# Substitutions in a minibinder against chorismate mutase

The target is chorismate mutase from Bacillales.

Target sequence: MNRMPFEQPTEHYDERISSIDEQLCALVRQRKDISADNPGVPPEDAISKWALKYNLYEELLRTLFTSMRMEDFFKPRVEPTGFRKHLSVLKMVEQDDQVYSVTVIRQYENASVIQLHVDWEEARDIPMDEHHHKSFELFLGEPYDCWQDGSSGTTGHCTYHFIVSPPLPDDISSMDLVFKEYHEPFKENPTGSEIVIQIE

Starting minibinder: NIDAFMNSRNRQLYMDAREAIEYIEKMDLTDEQRERLESLKQQLEETEEKAKQGFDPKIIQQALLMILVQLQVLLDRVKAQ

Modelled complex:
Amino acid sequence: MNRMPFEQPTEHYDERISSIDEQLCALVRQRKDISADNPGVPPEDAISKWALKYNLYEELLRTLFTSMRMEDFFKPRVEPTGFRKHLSVLKMVEQDDQVYSVTVIRQYENASVIQLHVDWEEARDIPMDEHHHKSFELFLGEPYDCWQDGSSGTTGHCTYHFIVSPPLPDDISSMDLVFKEYHEPFKENPTGSEIVIQIE
Amino acid sequence: NIDAFMNSRNRQLYMDAREAIEYIEKMDLTDEQRERLESLKQQLEETEEKAKQGFDPKIIQQALLMILVQLQVLLDRVKAQ
């Protein structure tokens, strides 16, 4: 039976499987622990073998394991609330014919918001490649959890927005903002390029 | 634009899906893989339409996440060829 993708889930649950479902959660945790939070996905021949052995659909198994690989996409996002102040950064780095800058950090009661500005010179003889867009991750180390909250751009300029939780201290003079570049979707195939904005 | 009918989380997921589709579309796909990609494109369009109609953002989010998982599955299979 096919459900409409936008229907609310029913309240049906077969309570007889409750202990099995709890065991599934425990196995997911165990899988994460053994792999140090880097489990990957099973190879295709294992998926085919298990689908046959347990009379399950291969695509169901692929979707199951891939969704666990993509766990970061399911992470709850902190919405910044209670704006407090701006922290002055005013730093820029020129690298690979591009200018990377951070001007201010917005401090909220529950988070910090950081914008990375990327500027380049659009020469009329250098066509824009539709794969010229770059994807970035922000790394600040423990205890900070950072994720991208969007991007926008115009000719010669892109801005990448990041949310940081917990909020940064108001004195950030000893911090480095490390942006790691990726070429592919899903944060795959990193370029090896890092952009470091030293606040000092 | 999508800012008018999607919250910021769903907007990012939608843009992630658009970027993945554009990337996969330029790869060497079998006829079956291209048909699957087109189906996912249609699902993304339908999800956008439901968001415009004011459907619950949590339902929209789950639809977007499923599309993203399927795009990752497709990309992995295309890369393994």
């Amino acid at each position: 039976m096919n459900r409409m993708p936008f229907e609310q889930p029913t309240e049906h649950y077969d309570e007889r499987i409750s202990s099995i479902d709890e065991q599934l959660c425990a196995l997911v945790r165990q899988r994460k622990d053994i792999s140090a939070d880097n489990p990957g996905v099973p190879p295709e021949d294992a998926i085919s073998k298990w689908a046959l052995k347990y009379n399950l659909y291969e695509e169901l198994l692929r979707t199951l394991f891939t969704s666990m690989r993509m766990e970061d996409f399911f992470k709850p996002r902190v919405e910044p609330t209670g704006f407090r102040k701006h922290l002055s950064v005013l730093k820029m780095v020129e690298q690979d014919d591009q200018v990377y800058s951070v001007t201010v950090i917005r401090q909220y009661e529950n988070a910090s918001v950081i914008q990375l500005h990327v500027d380049w010179e659009e020469a009329r003889d250098i066509p824009m490649d539709e794969h010229h867009h770059k994807s970035f991750e922000l790394f600040l180390g423990e205890p900070y959890d950072c994720w991208q909250d969007g991007s926008s751009g115009t000719t010669g300029h892109c801005t990448y927005h990041f949310i940081v939780s917990p909020p940064l201290p108001d004195d950030i003079s000893s911090m480095d903002l490390v942006f790691k570049e990726y070429h592919e979707p899903f944060k795959e195939n990193p370029t090896g390029s890092e952009i470091v904005i030293q606040i000092e | 634009n999508i800012d008018a009918f999607m919250n910021s989380r769903n907007r990012q997921l939608y843009m992630d899906a658009r970027e993945a589709i554009e990337y996969i579309e330029k790869m060497d796909l079998t006829d079956e893989q291209r048909e699957r990609l087109e189906s996912l494109k249609q699902q993304l369009e339908e999800t956008e339409e439901k968001a415009k109609q004011g459907f619950d953002p949590k339902i929209i989010q789950q639809a977007l996440l499923m599309i993203l998982v399927q795009l990752q599955v497709l990309l992995d299979r295309v890369k393994a060829q």

All structures and outcomes here are computed rather than measured, and real binding may differ.

## Trial 1: L71A + R77Q

L71A + R77Q, both in binder helix 3, leaves the prediction about level. Position 71 only grazes target Phe186 as either leucine or alanine. Gln77 removes a positive charge from beside target Arg62, which sounds useful, but the pair brings no net benefit, and the starting design remains the current lead.

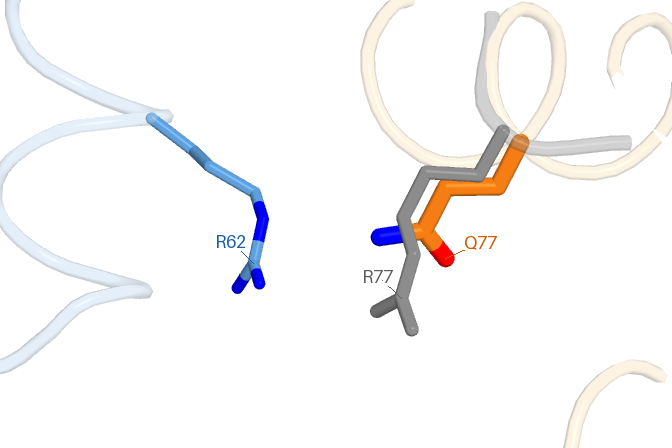
R77Q beside target Arg62, with the old side chain gray, the new one orange and target residues blue. Throughout, dashed lines are the polar contacts of just the one model drawn; the text follows the consensus of the predictions, so the two can differ.

## Trial 2: I2V

I2V is computed to be neutral. Neither side chain makes lasting contact with the target from this loop at the binder's N-terminus, so losing a methyl group probably matters little. Ile2 stays.

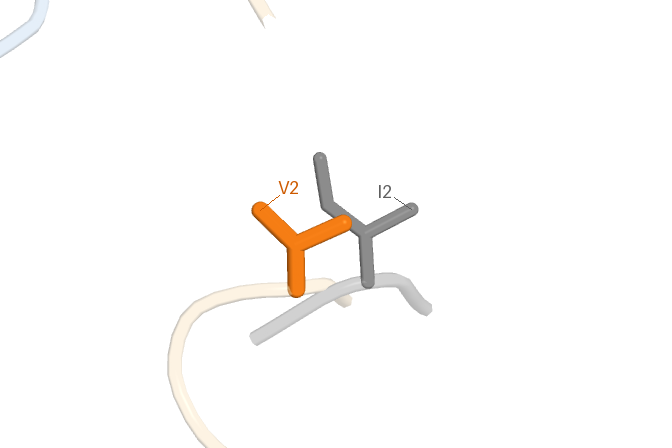
I2V, with no target residue near enough to draw.

## Trial 3: Q72L

Q72L comes out about even with the current lead. Binder Gln72, in helix 3, lies against target Thr66, Met70 and Phe186. Leucine keeps those contacts and adds target Arg69, but a greasier side chain appears to offer no advantage, and it is not kept.

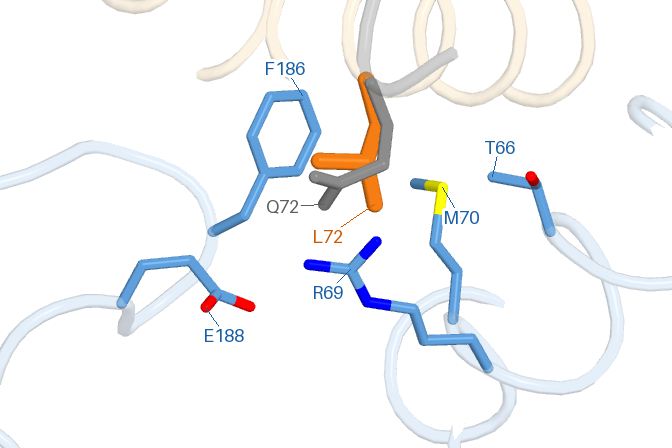
Q72L among target Thr66, Arg69, Met70, Phe186 and Glu188.

## Trial 4: S8H

S8H makes little difference to the prediction. Ser8, in binder helix 1, only skims target Glu79 and Asp149. Histidine packs against both, with a side-chain hydrogen bond to Asp149 and a backbone one to Glu79. These extra contacts do not translate into a gain, so serine stays.

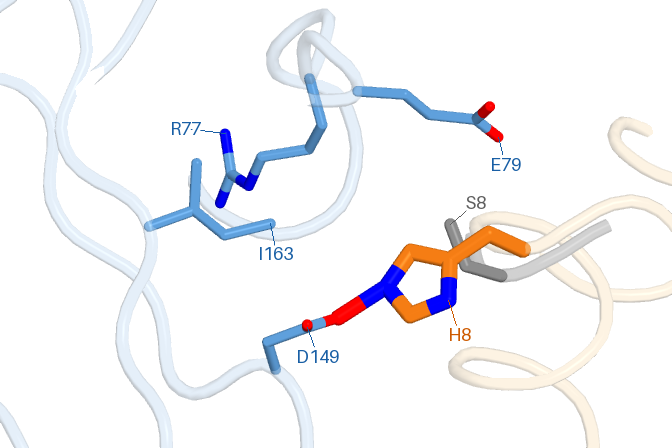
S8H near target Arg77, Glu79, Asp149 and Ile163.

## Trial 5: Y23R + V69K

Y23R + V69K comes out far behind in the prediction and is discarded. The variant cannot be placed reliably on the target, so only the old contacts are informative. Tyr23, in binder helix 1, hydrogen bonds to target Glu184 and rests on Pro185. Val69, in helix 3, nestles among target Thr63, Thr66, Ser67, Met70 and Phe74. Burying lysine in that uncharged patch is plausibly costly, but losing the tyrosine ring could also be responsible.

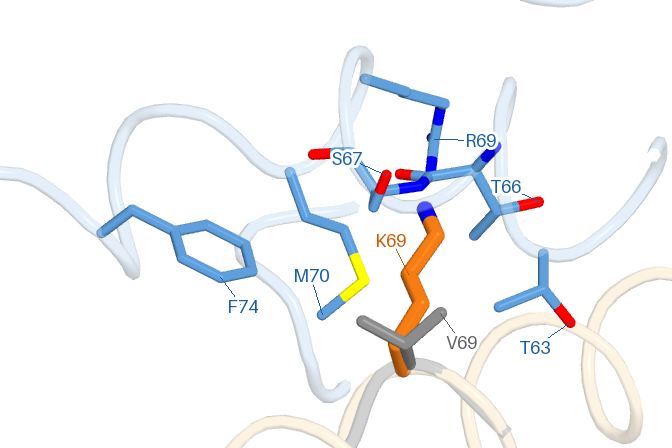
V69K laid onto the earlier design's pose, among target Thr63, Thr66, Ser67, Arg69, Met70 and Phe74.

## Trial 6: M66L

M66L is expected neither to help nor to hurt. Both methionine and leucine merely brush target Thr63 from binder helix 3, suggesting a peripheral position that accepts either hydrophobic shape. The current lead is unchanged.

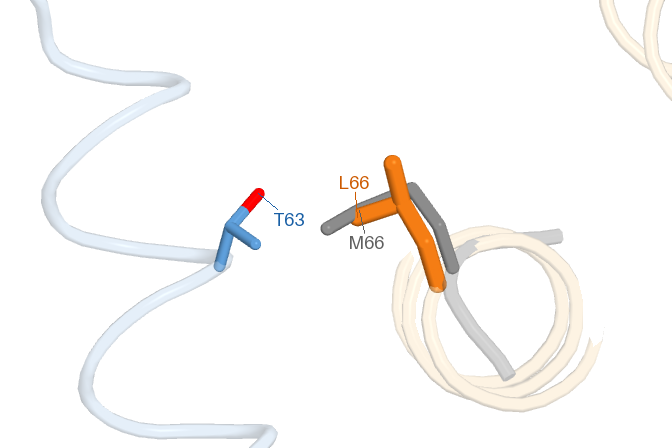
M66L next to target Thr63.

## Trial 7: L65G

L65G is computed to be roughly neutral. This is surprising, since binder Leu65 packs against target Phe73 and Phe74, whereas glycine hardly reaches Phe74 and generally destabilizes helices. Binder Leu68 also loses target Phe73. New contacts from binder Met66 to target Thr63 and from binder Gln72 to target Arg69 may compensate. Leu65 is retained.

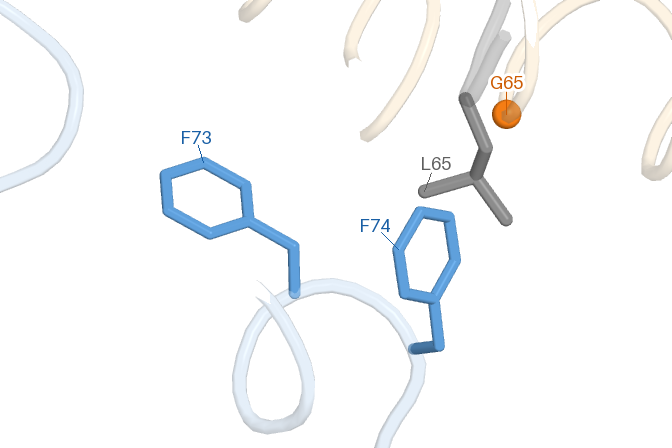
L65G beside target Phe73 and Phe74.

## Trial 8: A20L

A20L is expected to hurt and is dropped. Both side chains pack from binder helix 1 onto target Pro185 and Phe186. With leucine present, however, binder Leu75 loses Phe186, and binder Gln12 shifts its hydrogen bond from the backbone of target Gly150 to that of Gln148. Alanine probably fills the available space already, so extra bulk disturbs the fit.

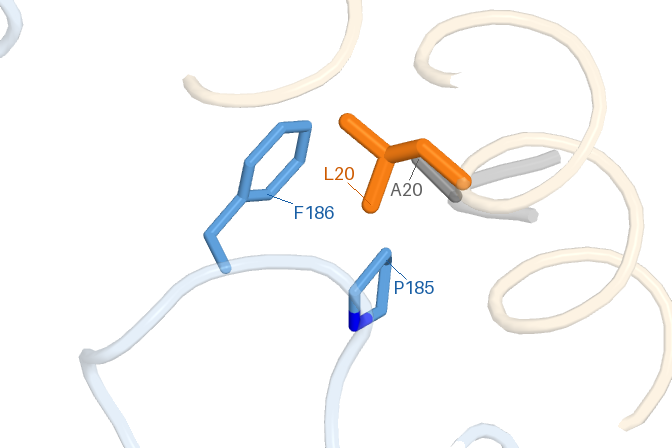
A20L against target Pro185 and Phe186.

## Trial 9: K50E

With K50E, the prediction holds steady. Lys50, in binder helix 2, packs on target Phe6, while glutamate forms a salt bridge with target Arg3 instead. Binder Glu46, Thr47 and Phe55 also let go of Phe6. This looks like an even trade of packing for a charge pair, and it is not carried forward.

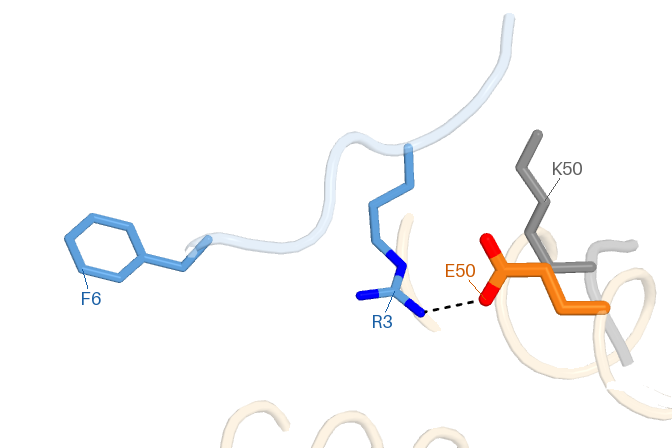
K50E near target Arg3 and Phe6.

## Trial 10: I60V + Q72M

I60V + Q72M finishes level with the current lead in the prediction. Both lie in binder helix 3, where position 60 stays at the fringe of target Phe6. Met72, like leucine before it, keeps target Thr66, Met70 and Phe186 and adds Arg69. Again, added hydrophobic contact brings no evident reward, and neither substitution is kept.

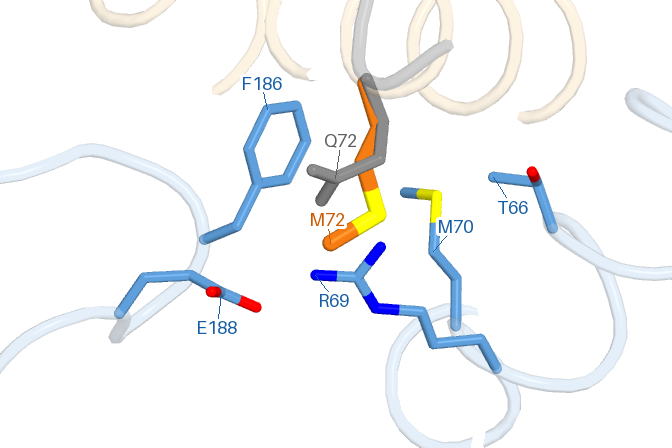
Q72M among target Thr66, Arg69, Met70, Phe186 and Glu188.

## Trial 11: F55Y

F55Y has no appreciable computed effect. Either ring packs on target Phe6 from the loop between binder helices 2 and 3, and the added hydroxyl finds no target partner. The starting design is still the current lead.

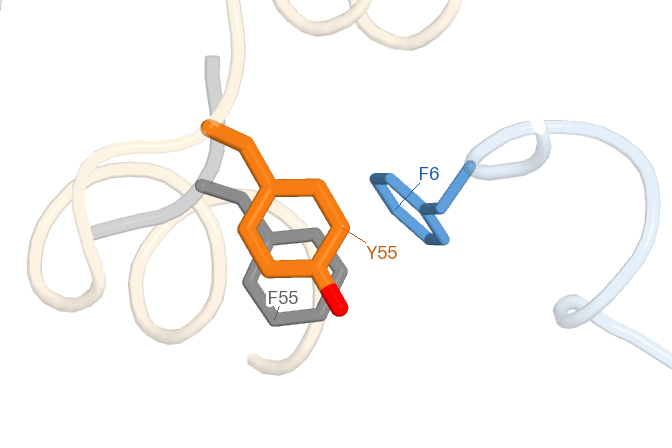
F55Y against target Phe6.

## Trial 12: L65W + V69L

L65W + V69L is computed to be unfavorable and is set aside. In binder helix 3, Trp65 keeps target Phe74 but exchanges Phe73 for Ser67. Leu69 keeps target Thr63, Thr66, Ser67 and Met70 but loses Phe74. Enlarging two side chains a helical turn apart may crowd this surface, though their effects cannot be separated.

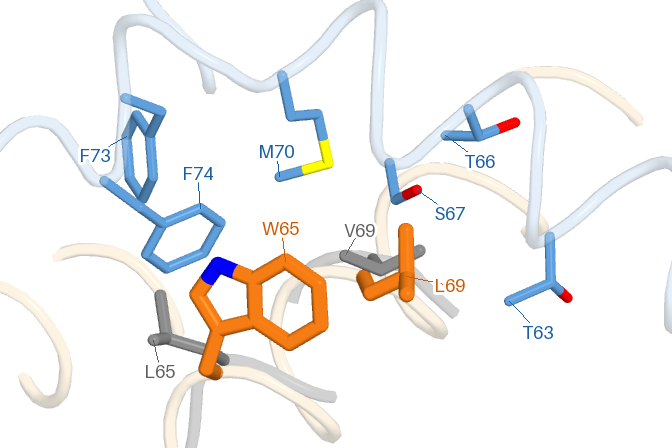
L65W + V69L facing target Thr63, Thr66, Ser67, Met70, Phe73 and Phe74.

## Trial 13: M15F + Q72R

M15F + Q72R comes out ahead in the prediction and becomes the current lead. In binder helix 1, Met15 has no persistent target contact, and Phe15 just reaches target Gly150. Binder Arg72 preserves the packing on target Thr66, Met70 and Phe186 and forms a salt bridge with Glu188, although it also lies against the like-charged Arg69. Arginine offers a long aliphatic stem with a charged tip, a combination that glutamine, leucine and methionine lack. That is an attractive explanation, but the gain belongs to the pair.

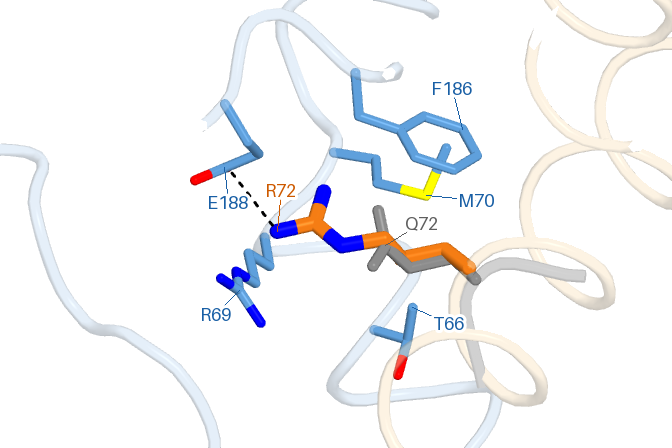
Q72R among target Thr66, Arg69, Met70, Phe186 and Glu188.

## Trial 14: R9Q

R9Q is expected to help, and it joins the current lead. Arg9, in binder helix 1, hydrogen bonds to the backbone of target Phe73 and Phe74 but sits close to the positive target Arg77. Glutamine bonds instead to the backbone of target Lys75 and Arg77, and packs along Pro76 and Arg77. The likely advantage is that a neutral amide can engage this loop without charge repulsion.

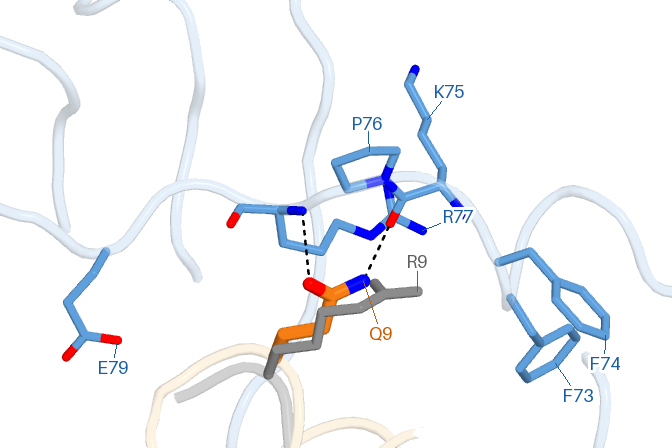
R9Q alongside target Phe73, Phe74, Lys75, Pro76, Arg77 and Glu79.

## Trial 15: F55Y + R72Q

F55Y + R72Q falls behind in the prediction, so the current lead stands. Binder Tyr55 packs on target Phe6 just as phenylalanine does. Binder Gln72 keeps target Thr66, Met70 and Phe186, but gives up contact with Arg69 and the salt bridge to Glu188. Because F55Y alone is neutral in the starting design, losing the arginine is the likelier cause, though that substitution is not tested by itself.

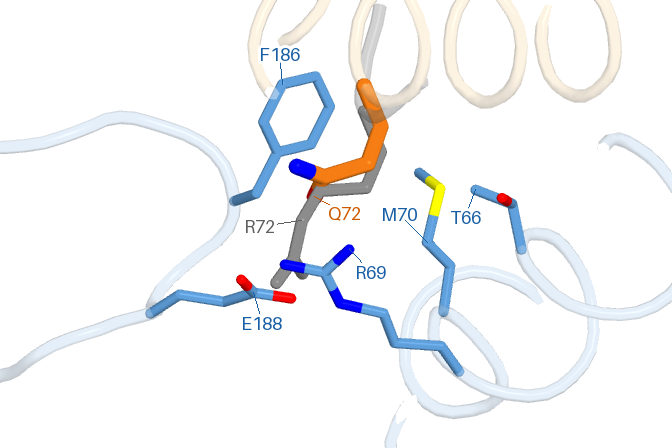
R72Q among target Thr66, Arg69, Met70, Phe186 and Glu188.

## Trial 16: D16E

D16E is computed to be favorable and is carried forward. Asp16, in binder helix 1, packs on target Phe73. Glutamate keeps that contact, reaches target Phe186 and hydrogen bonds to its backbone. The charge is unchanged, so the extra methylene's reach probably explains the gain, which comes even though binder Glu19 loses its contacts with target Ser135 and Pro185.

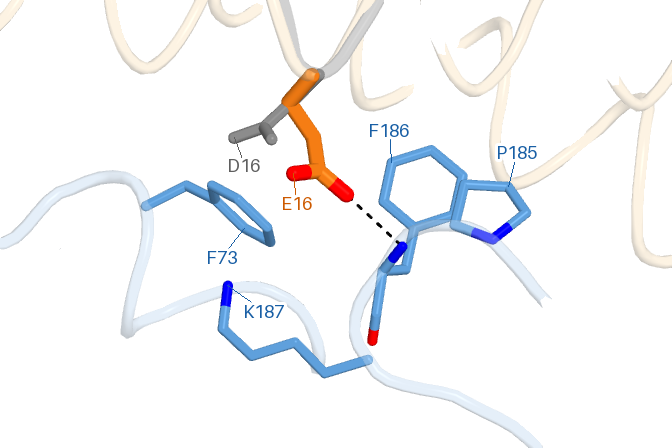
D16E near target Phe73, Pro185, Phe186 and Lys187.

## Trial 17: S8N

S8N comes out behind in the prediction and is not adopted. In the current lead, binder Ser8 hydrogen bonds to target Trp147 and Asp149, and through the backbone to Glu79. Asparagine keeps the backbone bond but turns to target Glu79 and Ile163, abandoning Trp147 and Asp149. Binder Arg11 also loses its packing on Asp149. Histidine, tolerated in the starting design, does bond to Asp149, so the cost may lie in losing that partner more than in size.

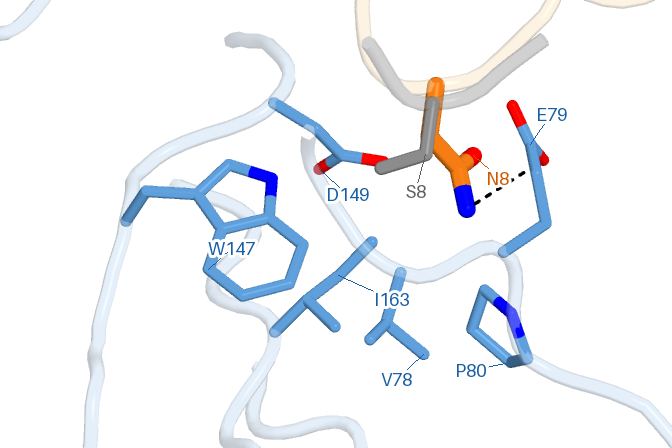
S8N among target Val78, Glu79, Pro80, Trp147, Asp149 and Ile163.

## The final design

The best design carries R9Q + M15F + D16E + Q72R. It comes out far ahead of the start in the prediction, with a confidently modelled interface.

Final sequence: NIDAFMNSQNRQLYFEAREAIEYIEKMDLTDEQRERLESLKQQLEETEEKAKQGFDPKIIQQALLMILVQLRVLLDRVKAQ

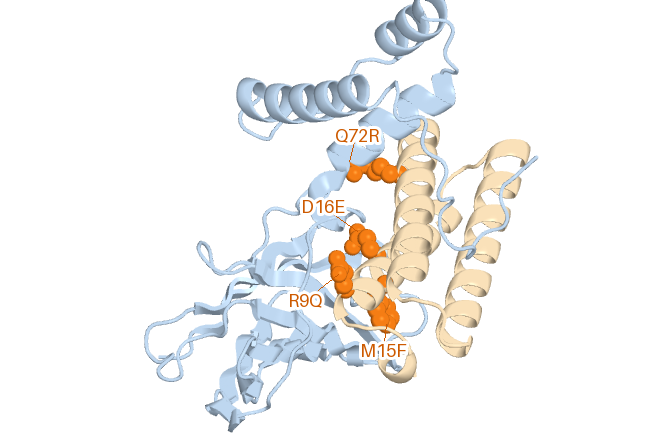
The final complex, with the target pale blue, the binder pale orange and the side chains that differ from the start as orange spheres.

## What this target wants from a binder

The predictions favor a hydrophobic center with well-placed polar groups around it. From binder helix 3, Val69 sits against target Thr63, Thr66, Ser67 and Met70, while Leu65, Leu68 and Leu75 cover target Phe73, Phe74 and Phe186 between them. Modest aliphatic side chains suit this face, although position 65 tolerates glycine. At binder position 72, arginine appears preferable, packing along its stem and pairing with target Glu188.

Along binder helix 1, the predictions favor serine at 8 for target Trp147 and Asp149, neutral glutamine at 9 beside target Arg77, and glutamate at 16 to reach the backbone of target Phe186. Small Ala20 and aromatic Tyr23 rest on target Pro185. Binder Phe15 lies on target Asp149 and Gly150, though its own contribution is unresolved. The binder residues around target Phe6 appear more forgiving, accepting glutamate at 50 or tyrosine at 55.

The predictions argue against extra bulk at binder position 20, asparagine at 8, enlarging 65 and 69 together, and above all the combination of positive charges at 23 and 69.